The target was a bacterial ASCH domain-containing protein, or possibly a single domain of it, with the sequence: MILFKPQHVEKILRGEKTQTRRLGKKRWNVGAVHQAKTKLFGEPFARLRITGVRQEPLDEISEEDARREGYANSHEYLGAFRKINLAGAADAHRYWTQLVWVVDFELVKEAT

The starting binder was an antibody Fv, made of heavy and light variable domains: VH: DVKLQESGGGLVQPGGSLKLSCAASGFTGITYRMSWVRQTPEKRLEWVAYIQVQSGETYYPDTVKGRFTISRDNAKNTLYLQMNSLKEDTAMYYCARRNIGGGYVFGMDVWGAGTTVTVSS VL: DIQMTQSPSSLSASLGGKVTITCKASQDILDILAWYQHKPGKGPRLLIHYASFLLPGIPSRFSGSGSGRDYSFSISNLEPEDIATYYCLQSTSPYTFGGGTKLEIK

Predicted starting complex, target first:
């Protein structure tokens, strides 16, 4: 199960968002299928297949990967990340070099 | 002992081509974002290309997109800049690496001494 | 594109004095700003990253501050070795350098 903000739902369904960055333990394996939700106990809006998993410092996000995250460019992604994860944090500069799991995914299509 | 050394600069006519090299030592370039930055005669610094860490994806500003190509040869630990259709491109060209895991955020921490490209008829 | 406006373009000061250079971004750059020293015949030297953090080996007489769109760089106790051109750099979306500040010691 993967939680997304509601604003990403349409981008995922259109295939415009195909990547997410996550902190913490490795929970991601290539080939695995996850339910995509906006609420922990809500209905899934999609099923996603993991197509790639790697670790990368957060500050290494490229312009292309920012677009895969569903942002126009890296500046917009970094702004959103700081607002969500670093607001009011001491040592905020250390978060940017923190390793994140970069998870690539594709929408599981149910039609033939 | 981390070093970058540029070479291949010279005098070239408008519309001409030139290939710059940057030899890296003391680190493996594939594990770092590598960039080319130029200093114009007006002393402005301008980014002209970078190559992404592992993917090798390349990025350019509109001023050089389609004319310049950044590449690397991992066996030689060397970065390149192919410059075509040269016009208002006279500058000192530097290669630089972006720090990863060194505790420095977003900075380009190692630079070469530069190589000069002059576009003149 | 993010524009960086660096002021002043040139500066003259006495040994042992203090100078301040500013950079203003066209939009919030999230403290992702660096300061470089550049001397002829050498590559630029990174002094400060993330607006205010000195690299190892950089003297404490160099300092940086600011947030959002407005950033400052200062050198106190000016020494002859500080004669150089100084640049800011934003790195939130490709790279934009400030126009540079040429520092002279009178």
């Amino acid at each position: 199960m993967i939680l997304f903000k509601p604003q990403h739902v349409e981008k995922i369904l259109r295939g415009e968002k195909t990547q997410t960055r996550r902190l913490g333990k490795k929970r991601w394996n290539v080939g695995a299928v996850h339910q995509a939700k906006t609420k922990l106990f809500g209905e899934p809006f999609a099923r996603l297949r993991i197509t790639g998993v790697r670790q990368e410092p957060l500050d290494e996000i490229s312009e292309e990967d920012a677009r895969r995250e569903g942002y126009a460019n890296s500046h917009e992604y970094l702004g959103a990340f700081r607002k969500i994860n670093l607001a009011g944090a001491a040592d905020a500069h250390r978060y940017w070099t923190q390793l994140v799991w970069v998870v690539d995914f594709e929408l599981v299509k149910e039609a033939t | 002992d981390v070093k970058l050394q540029e070479s291949g600069g010279g005098l070239v006519q408008p519309g001409g081509s030139l290939k710059l090299s940057c030899a890296a030592s003391g680190f493996t370039g594939i594990t770092y974002r590598m960039s080319w930055v130029r200093q114009t005669p007006e002393k402005r610094l301008e980014w002209v290309a970078y190559i992404q860490v592992q993917s090798g994806e390349t990025y350019y500003p509109d001023t050089v997109k389609g004319r310049f190509t950044i590449s690397r040869d991992n066996a030689k630990n060397t970065l390149y800049l192919q410059m075509n259709s040269l016009k208002e491109d006279t500058a000192m060209y530097y290669c630089a690496r972006r720090n990863i895991g060194g505790g420095y955020v977003f900075g380009m921490d190692v630079w070469g001494a530069g190589t000069t490209v002059t576009v003149s008829s | 594109d993010i524009q960086m406006t660096q002021s002043p373009s040139s500066l003259s000061a006495s040994l042992g004095g203090k100078v301040t250079i500013t950079c203003k971004a066209s939009q919030d750059i999230l403290d992702i700003l660096a300061w470089y020293q550049h001397k002829p015949g050498k590559g630029p030297r990174l002094l400060i990253h993330y607006a205010s953090f000195l690299l190892p080996g950089i003297p404490s007489r160099f300092s940086g501050s600011g947030s959002g769109r407005d950033y400052s760089f200062s050198i106190s106790n000016l020494e002859p070795e500080d004669i150089a051109t100084y640049y800011c750099l934003q790195s939130t979306s490709p790279y934009t350098f400030g126009g540079g500040t040429k520092l002279e010691i009178k």

The site combined an acidic stretch, including Asp59, Glu60, Glu63 and Glu64, with helical surfaces bearing His75, Leu78, Arg82, His93 and Trp96. At the outset, the heavy chain covered most of the acidic stretch, the light chain lay against His75 and Arg82, and both reached Trp96. Residues are numbered sequentially along each chain, without an antibody numbering scheme. Binder residues are marked heavy or light, and all others belong to the target.

No affinities were measured, and every structure and outcome described here is a computed prediction. Each step made one replacement in the parent sequence, meaning the best design up to that point, and was judged against it.

## Step 1: heavy Q52K

Heavy Gln52, in CDR-H2, hydrogen-bonded to the backbone of Glu60 and rested against Ser62. For Q52K, the prediction was weaker binding, and the parent was retained.

The lysine formed salt bridges with Glu56 and Asp65 and touched Glu60, but it lost the backbone hydrogen bond and came near the positive charges of Arg21 and Arg54. Heavy Glu57 also lost its salt bridge to Arg68. The new charge pairs apparently did not repay these costs.

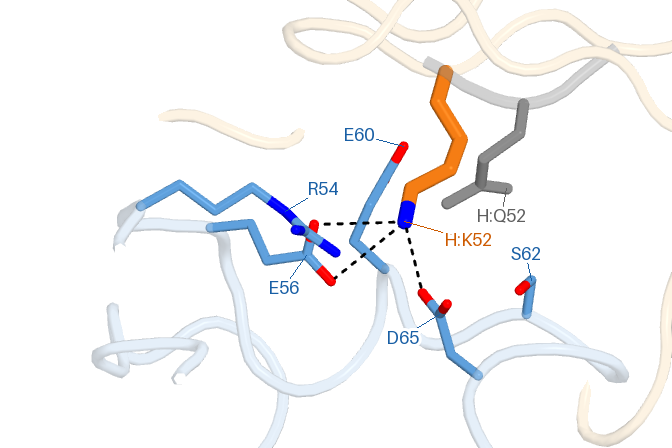
Heavy Q52K beside target Arg54, Glu56, Glu60, Ser62 and Asp65, with the old side chain in gray, the new one in orange and target residues in blue. Dashes in these pictures mark polar contacts in a single prediction; the text counts only contacts that most of the models share.

## Step 2: light T92S

Light Thr92, in CDR-L3, lay against His75 and used its backbone to hydrogen-bond with Ser74 and His75. The T92S variant was predicted to bind more loosely than the parent and was set aside.

Serine only grazed Ser74, His75 and Leu78, and the hydrogen bonds disappeared. Since those bonds came from the main chain, the threonine's branched side chain may have helped hold the loop in position to make them.

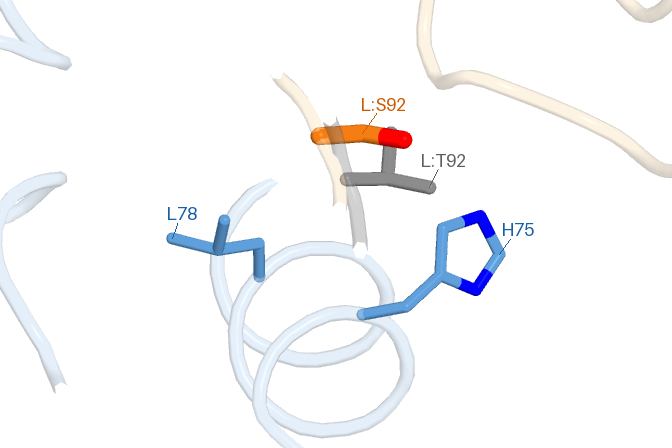
Light T92S with target His75 and Leu78.

## Step 3: heavy G101E

Heavy Gly101, in CDR-H3, had no persistent contact with the target. Introducing G101E gave a stronger predicted binder, which became the parent sequence.

The glutamate made no lasting contact either. Elsewhere, heavy Tyr32 settled against Gln55, Glu56 and Leu99, while heavy Arg33 lost its salt bridge to Glu60. The benefit was therefore probably indirect, perhaps arising from a change in the loop's preferred shape.

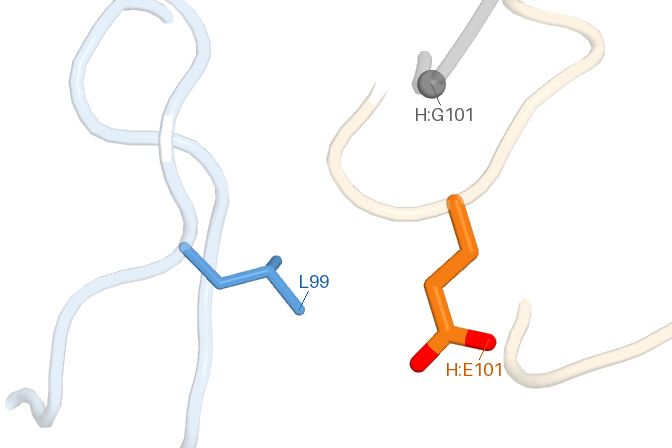
Heavy G101E with target Leu99.

## Step 4: heavy R33V

In the new parent, heavy Arg33 of CDR-H1 lay against Glu60 and was hydrogen-bonded to it. The R33V variant was predicted to bind far less tightly and was discarded.

No reliable binding arrangement emerged, so new contacts could not be assigned. A short, nonpolar valine would plausibly lack both the reach and the hydrogen-bond donors that suited arginine to this acidic loop.

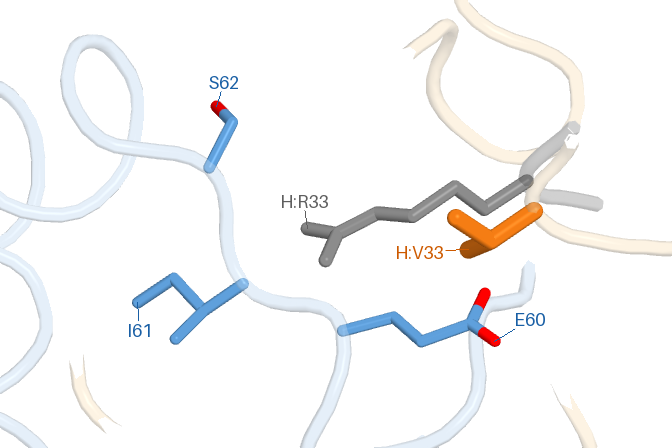
Heavy R33V, laid onto the parent's pose, with target Glu60, Ile61 and Ser62.

## Step 5: heavy Y104D

Heavy Tyr104, in CDR-H3, leaned against Arg94. With Y104D, the computed affinity was much lower, and the parent stood.

Although aspartate might have paired with that arginine, it found no stable partner. Heavy Tyr32 also came away from Gln55, Glu56 and Pro57. The aromatic ring may thus have supported the loop and its neighbours in a way that a small charged group could not.

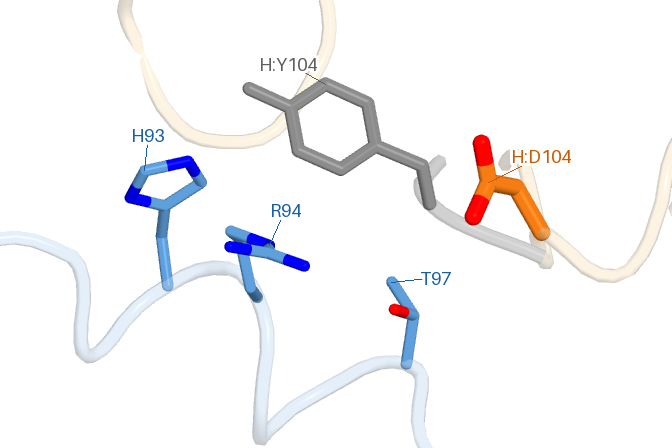
Heavy Y104D with target His93, Arg94 and Thr97.

## Step 6: heavy E101F

Heavy Glu101, carried forward from step 3, had no regular partner on the target. With E101F, the modelled grip was far poorer, so glutamate was kept.

Phenylalanine likewise stayed out of contact. Heavy Gln54 gained a hydrogen bond to the backbone of Gln55, but heavy Tyr32 lost Gln55, Glu56 and Pro57. Simply having a side chain here seemed insufficient: glutamate, unlike glycine or phenylalanine, may have favored an arrangement that seated heavy Tyr32 more fully.

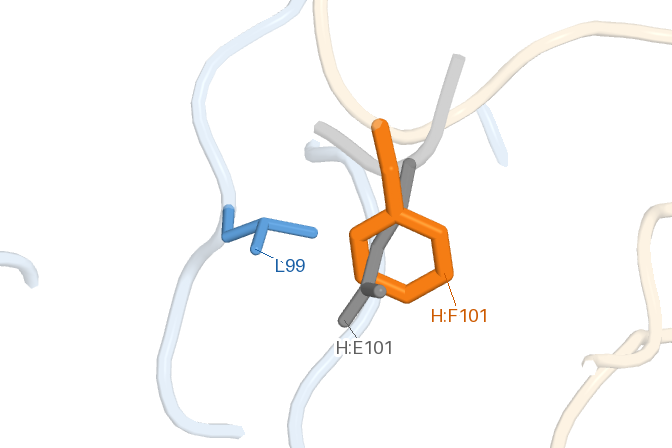
Heavy E101F with target Leu99.

## Step 7: heavy G103Q

Heavy Gly103, also in CDR-H3, only brushed Thr97. The prediction for G103Q was much weaker binding, and the replacement was dropped.

Glutamine made no sustained contact, and the backbone of heavy Arg33 lost its hydrogen bond to Glu60. These small changes did not explain so large an effect. The loop may have needed a backbone conformation that glycine adopts more easily than other residues.

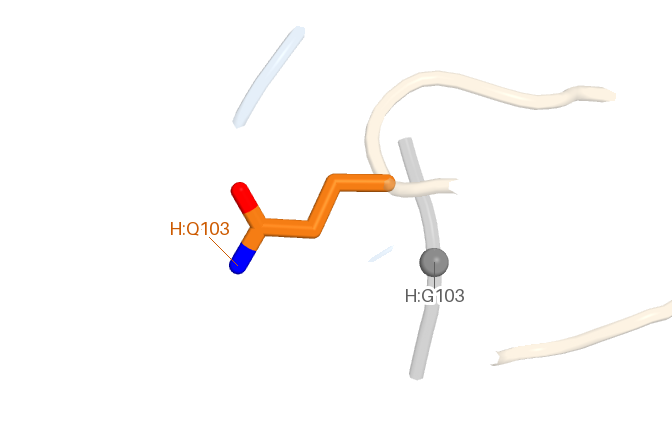
Heavy G103Q, with no target residue near enough to be drawn.

## Step 8: heavy Q52K

Heavy Gln52 still bonded to the Glu60 backbone and touched Ser62 when Q52K was tried again, now alongside heavy Glu101. The variant was predicted to be far looser than the parent and was not adopted.

Lysine again paired with Glu56 and Asp65, approached Arg21 and Arg54, and gave up the backbone bond. Heavy Tyr32 also lost Gln55 and Leu99. The repeated result suggested that this pocket of mixed charge suited a neutral amide better than a cation.

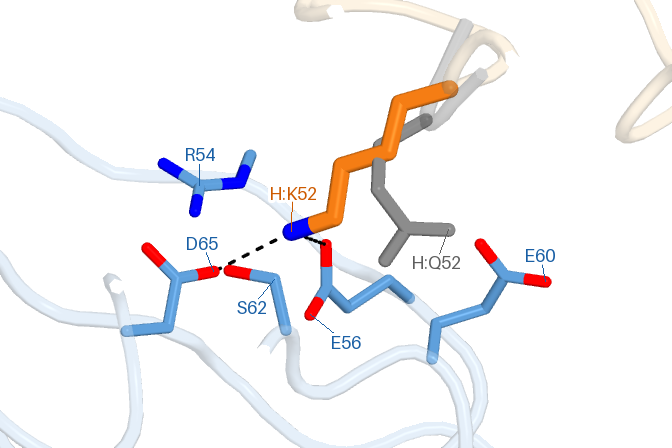
Heavy Q52K with target Arg54, Glu56, Glu60, Ser62 and Asp65.

## Step 9: heavy F106Y

Heavy Phe106, in CDR-H3, sat against Asp59, Trp96 and Thr97. Introducing F106Y produced a stronger predicted binder, and this became the parent, carrying heavy G101E/F106Y.

The tyrosine itself kept no consistent contact with the target. Instead, heavy Gln54 met Arg54 and hydrogen-bonded to the Gln55 backbone, and heavy Val105 reached Pro57, while heavy Tyr59 left Ser62 and Glu64. The added hydroxyl seemed to act through a rearrangement of the interface, although the contacts did not show why.

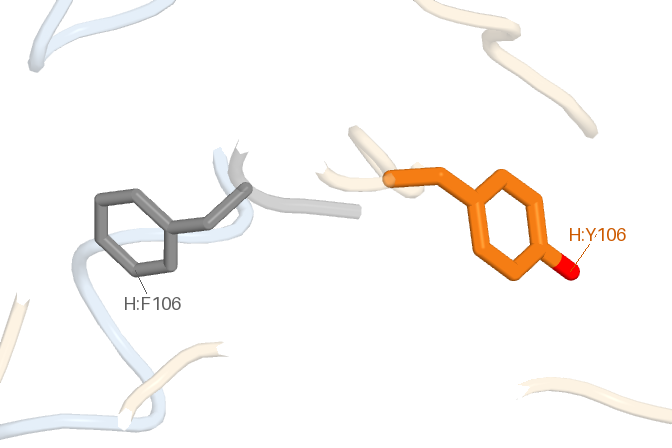
Heavy F106Y, with the old binder laid onto the new pose and no target residue near enough to be drawn.

## Step 10: heavy Q52L

Heavy Gln52 had kept its bond to the Glu60 backbone and its contact with Ser62. The Q52L variant was predicted to bind less tightly, leaving the parent unchanged.

Leucine only skimmed those two residues. Heavy Tyr59 regained Ser62 and Glu64, but heavy Tyr50 and heavy Glu57 both lost Ser62. Leucine and lysine differ sharply in polarity, yet both forfeited the backbone hydrogen bond, which pointed to that bond as glutamine's likely contribution.

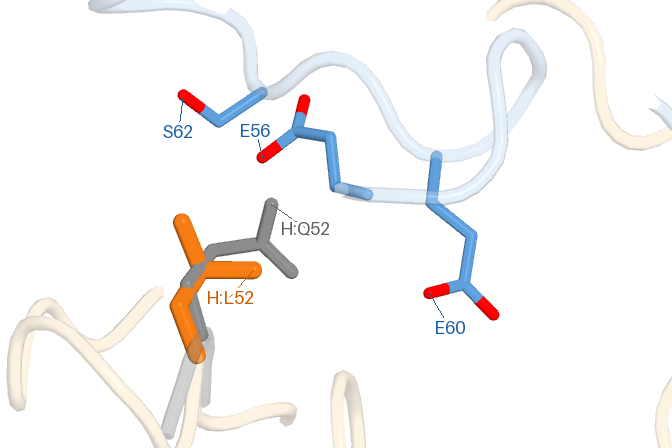
Heavy Q52L with target Glu56, Glu60 and Ser62.

## Step 11: heavy R33Y

Heavy Arg33 now lay along Glu60 and hydrogen-bonded to the backbones of Glu60 and Ile61. For R33Y, the computed affinity was far lower, and arginine was retained.

As with valine, the complex could not be modelled with confidence. Tyrosine offered bulk and a hydroxyl, but probably could not replace a flexible, positive side chain able to donate to neighbouring backbone carbonyls.

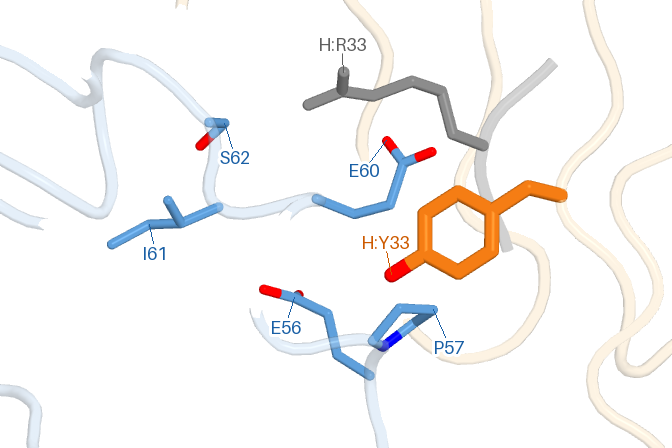
Heavy R33Y with target Glu56, Pro57, Glu60, Ile61 and Ser62.

## Step 12: light S93D

Light Ser93, in CDR-L3, made only glancing contact with Glu63, Ser74 and His75. With S93D, the binder was expected to hold the target less well, and the variant was rejected.

The aspartate sat near Glu63, and heavy Tyr50 lost contact with Ser62. Repulsion between the carboxylates was the likely cause, suggesting that charge mattered even at a lightly engaged position.

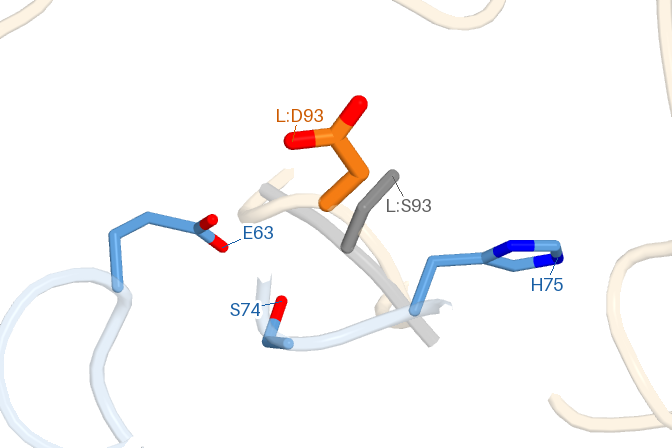
Light S93D with target Glu63, Ser74 and His75.

## Step 13: light Y50E

Light Tyr50, in CDR-L2, rested against Asp59, Trp96 and Thr97, hydrogen-bonding to Asp59 and to the Trp96 backbone. The prediction for Y50E was much weaker binding, so the parent was kept.

The variant had no well-defined placement on the target. Glutamate removed both the ring and its hydroxyl donor, and would presumably have set a negative charge beside Asp59.

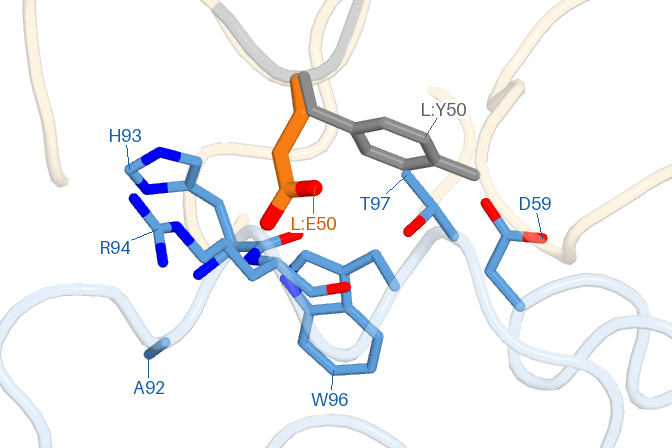
Light Y50E, laid onto the parent's pose, with target Asp59, Ala92, His93, Arg94, Trp96 and Thr97.

## Step 14: light Y50R

The same light Tyr50, spanning Asp59, Trp96 and Thr97, was next replaced by arginine. Y50R was predicted to be far looser than the parent and was not carried forward.

Again the binding arrangement was uncertain. Arginine could in principle have complemented Asp59, so repulsion alone could not account for both variants. More probably, the position needed tyrosine's combination of a flat ring and a precisely placed hydroxyl.

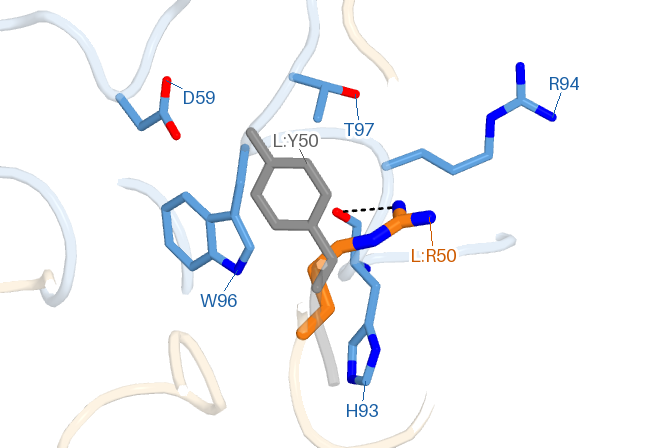
Light Y50R with target Asp59, His93, Arg94, Trp96 and Thr97.

## Step 15: light I32F

Light Ile32, in CDR-L1, touched Trp96. Introducing I32F gave a weaker predicted binder, and isoleucine stayed.

Phenylalanine reached Asp59 and Leu78 as well as Trp96, and heavy Tyr104 gained contact with Arg94, so the contacts did not explain the decline. The larger ring may have crowded the site or partly shielded Asp59 from water without offering a polar partner.

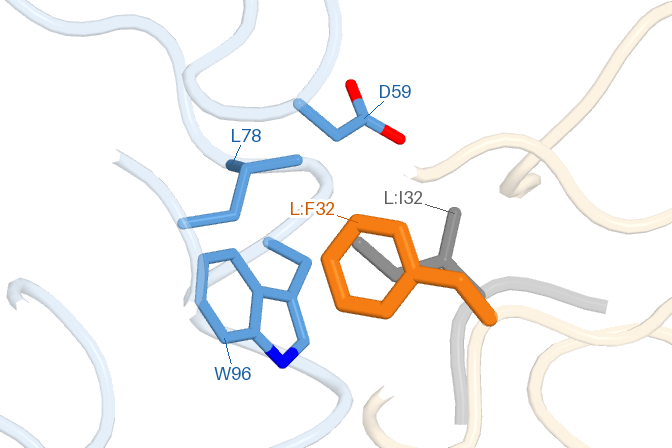
Light I32F with target Asp59, Leu78 and Trp96.

## Step 16: heavy R98N

Heavy Arg98, near the base of CDR-H3, formed salt bridges with Asp59 and Glu60 and lay against the latter. The R98N variant was predicted to bind far less tightly and was discarded.

No dependable model of the complex was obtained. Asparagine is shorter and uncharged, and probably left the adjacent target carboxylates without their counter-charge.

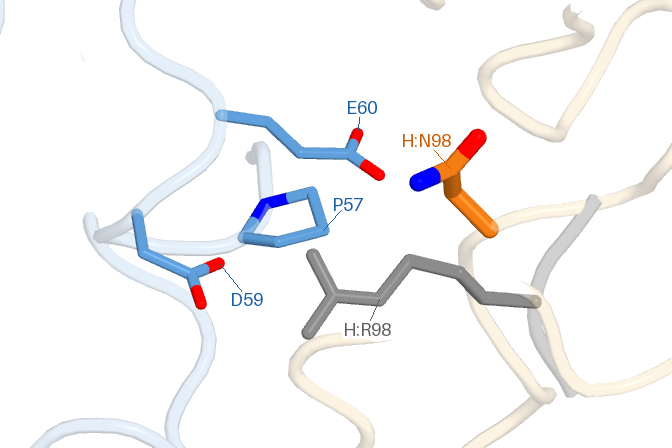
Heavy R98N, laid onto the parent's pose, with target Pro57, Asp59 and Glu60.

## The resulting design

The best design was that of step 9, carrying heavy G101E/F106Y. It had a confidently modelled interface and was predicted to bind far better than the starting antibody.

Its sequence was: VH: DVKLQESGGGLVQPGGSLKLSCAASGFTGITYRMSWVRQTPEKRLEWVAYIQVQSGETYYPDTVKGRFTISRDNAKNTLYLQMNSLKEDTAMYYCARRNIEGGYVYGMDVWGAGTTVTVSS VL: DIQMTQSPSSLSASLGGKVTITCKASQDILDILAWYQHKPGKGPRLLIHYASFLLPGIPSRFSGSGSGRDYSFSISNLEPEDIATYYCLQSTSPYTFGGGTKLEIK

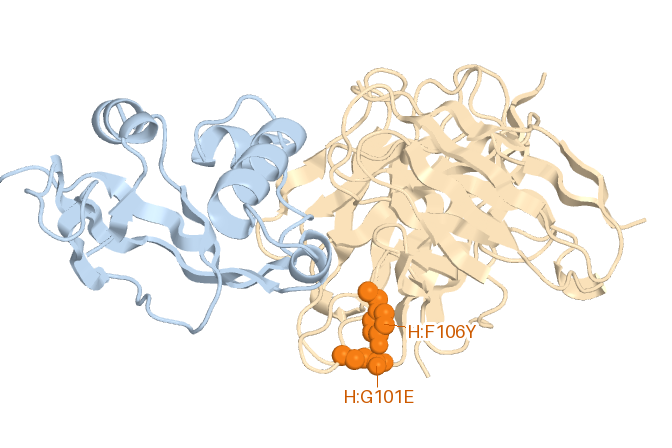
The whole final complex, with the target in pale blue, the binder in pale orange and the side chains that differ from the start as orange spheres.

The predictions favored a binder that met the target's Asp59–Ser62 loop with positive charge and hydrogen-bond donors: arginine at heavy 98 for the carboxylates, and arginine at heavy 33 and glutamine at heavy 52 for the backbone. Around Trp96 they favored tyrosine at light 50, with isoleucine in preference to phenylalanine at light 32. At Ser74 and His75, threonine at light 92 appeared to support backbone pairing.

Within CDR-H3, the preferred residues were heavy Glu101, Gly103, Tyr104 and Tyr106. These probably acted largely by shaping the loop and its surroundings, where heavy Tyr32 and heavy Val105 covered Pro57 and Leu99. The predictions argued against an acid near Glu63, a lysine near Arg21 and Arg54, and either charge in place of light Tyr50. They also disfavored trading a backbone hydrogen bond for new salt bridges, or adding bulk merely to touch more of the target.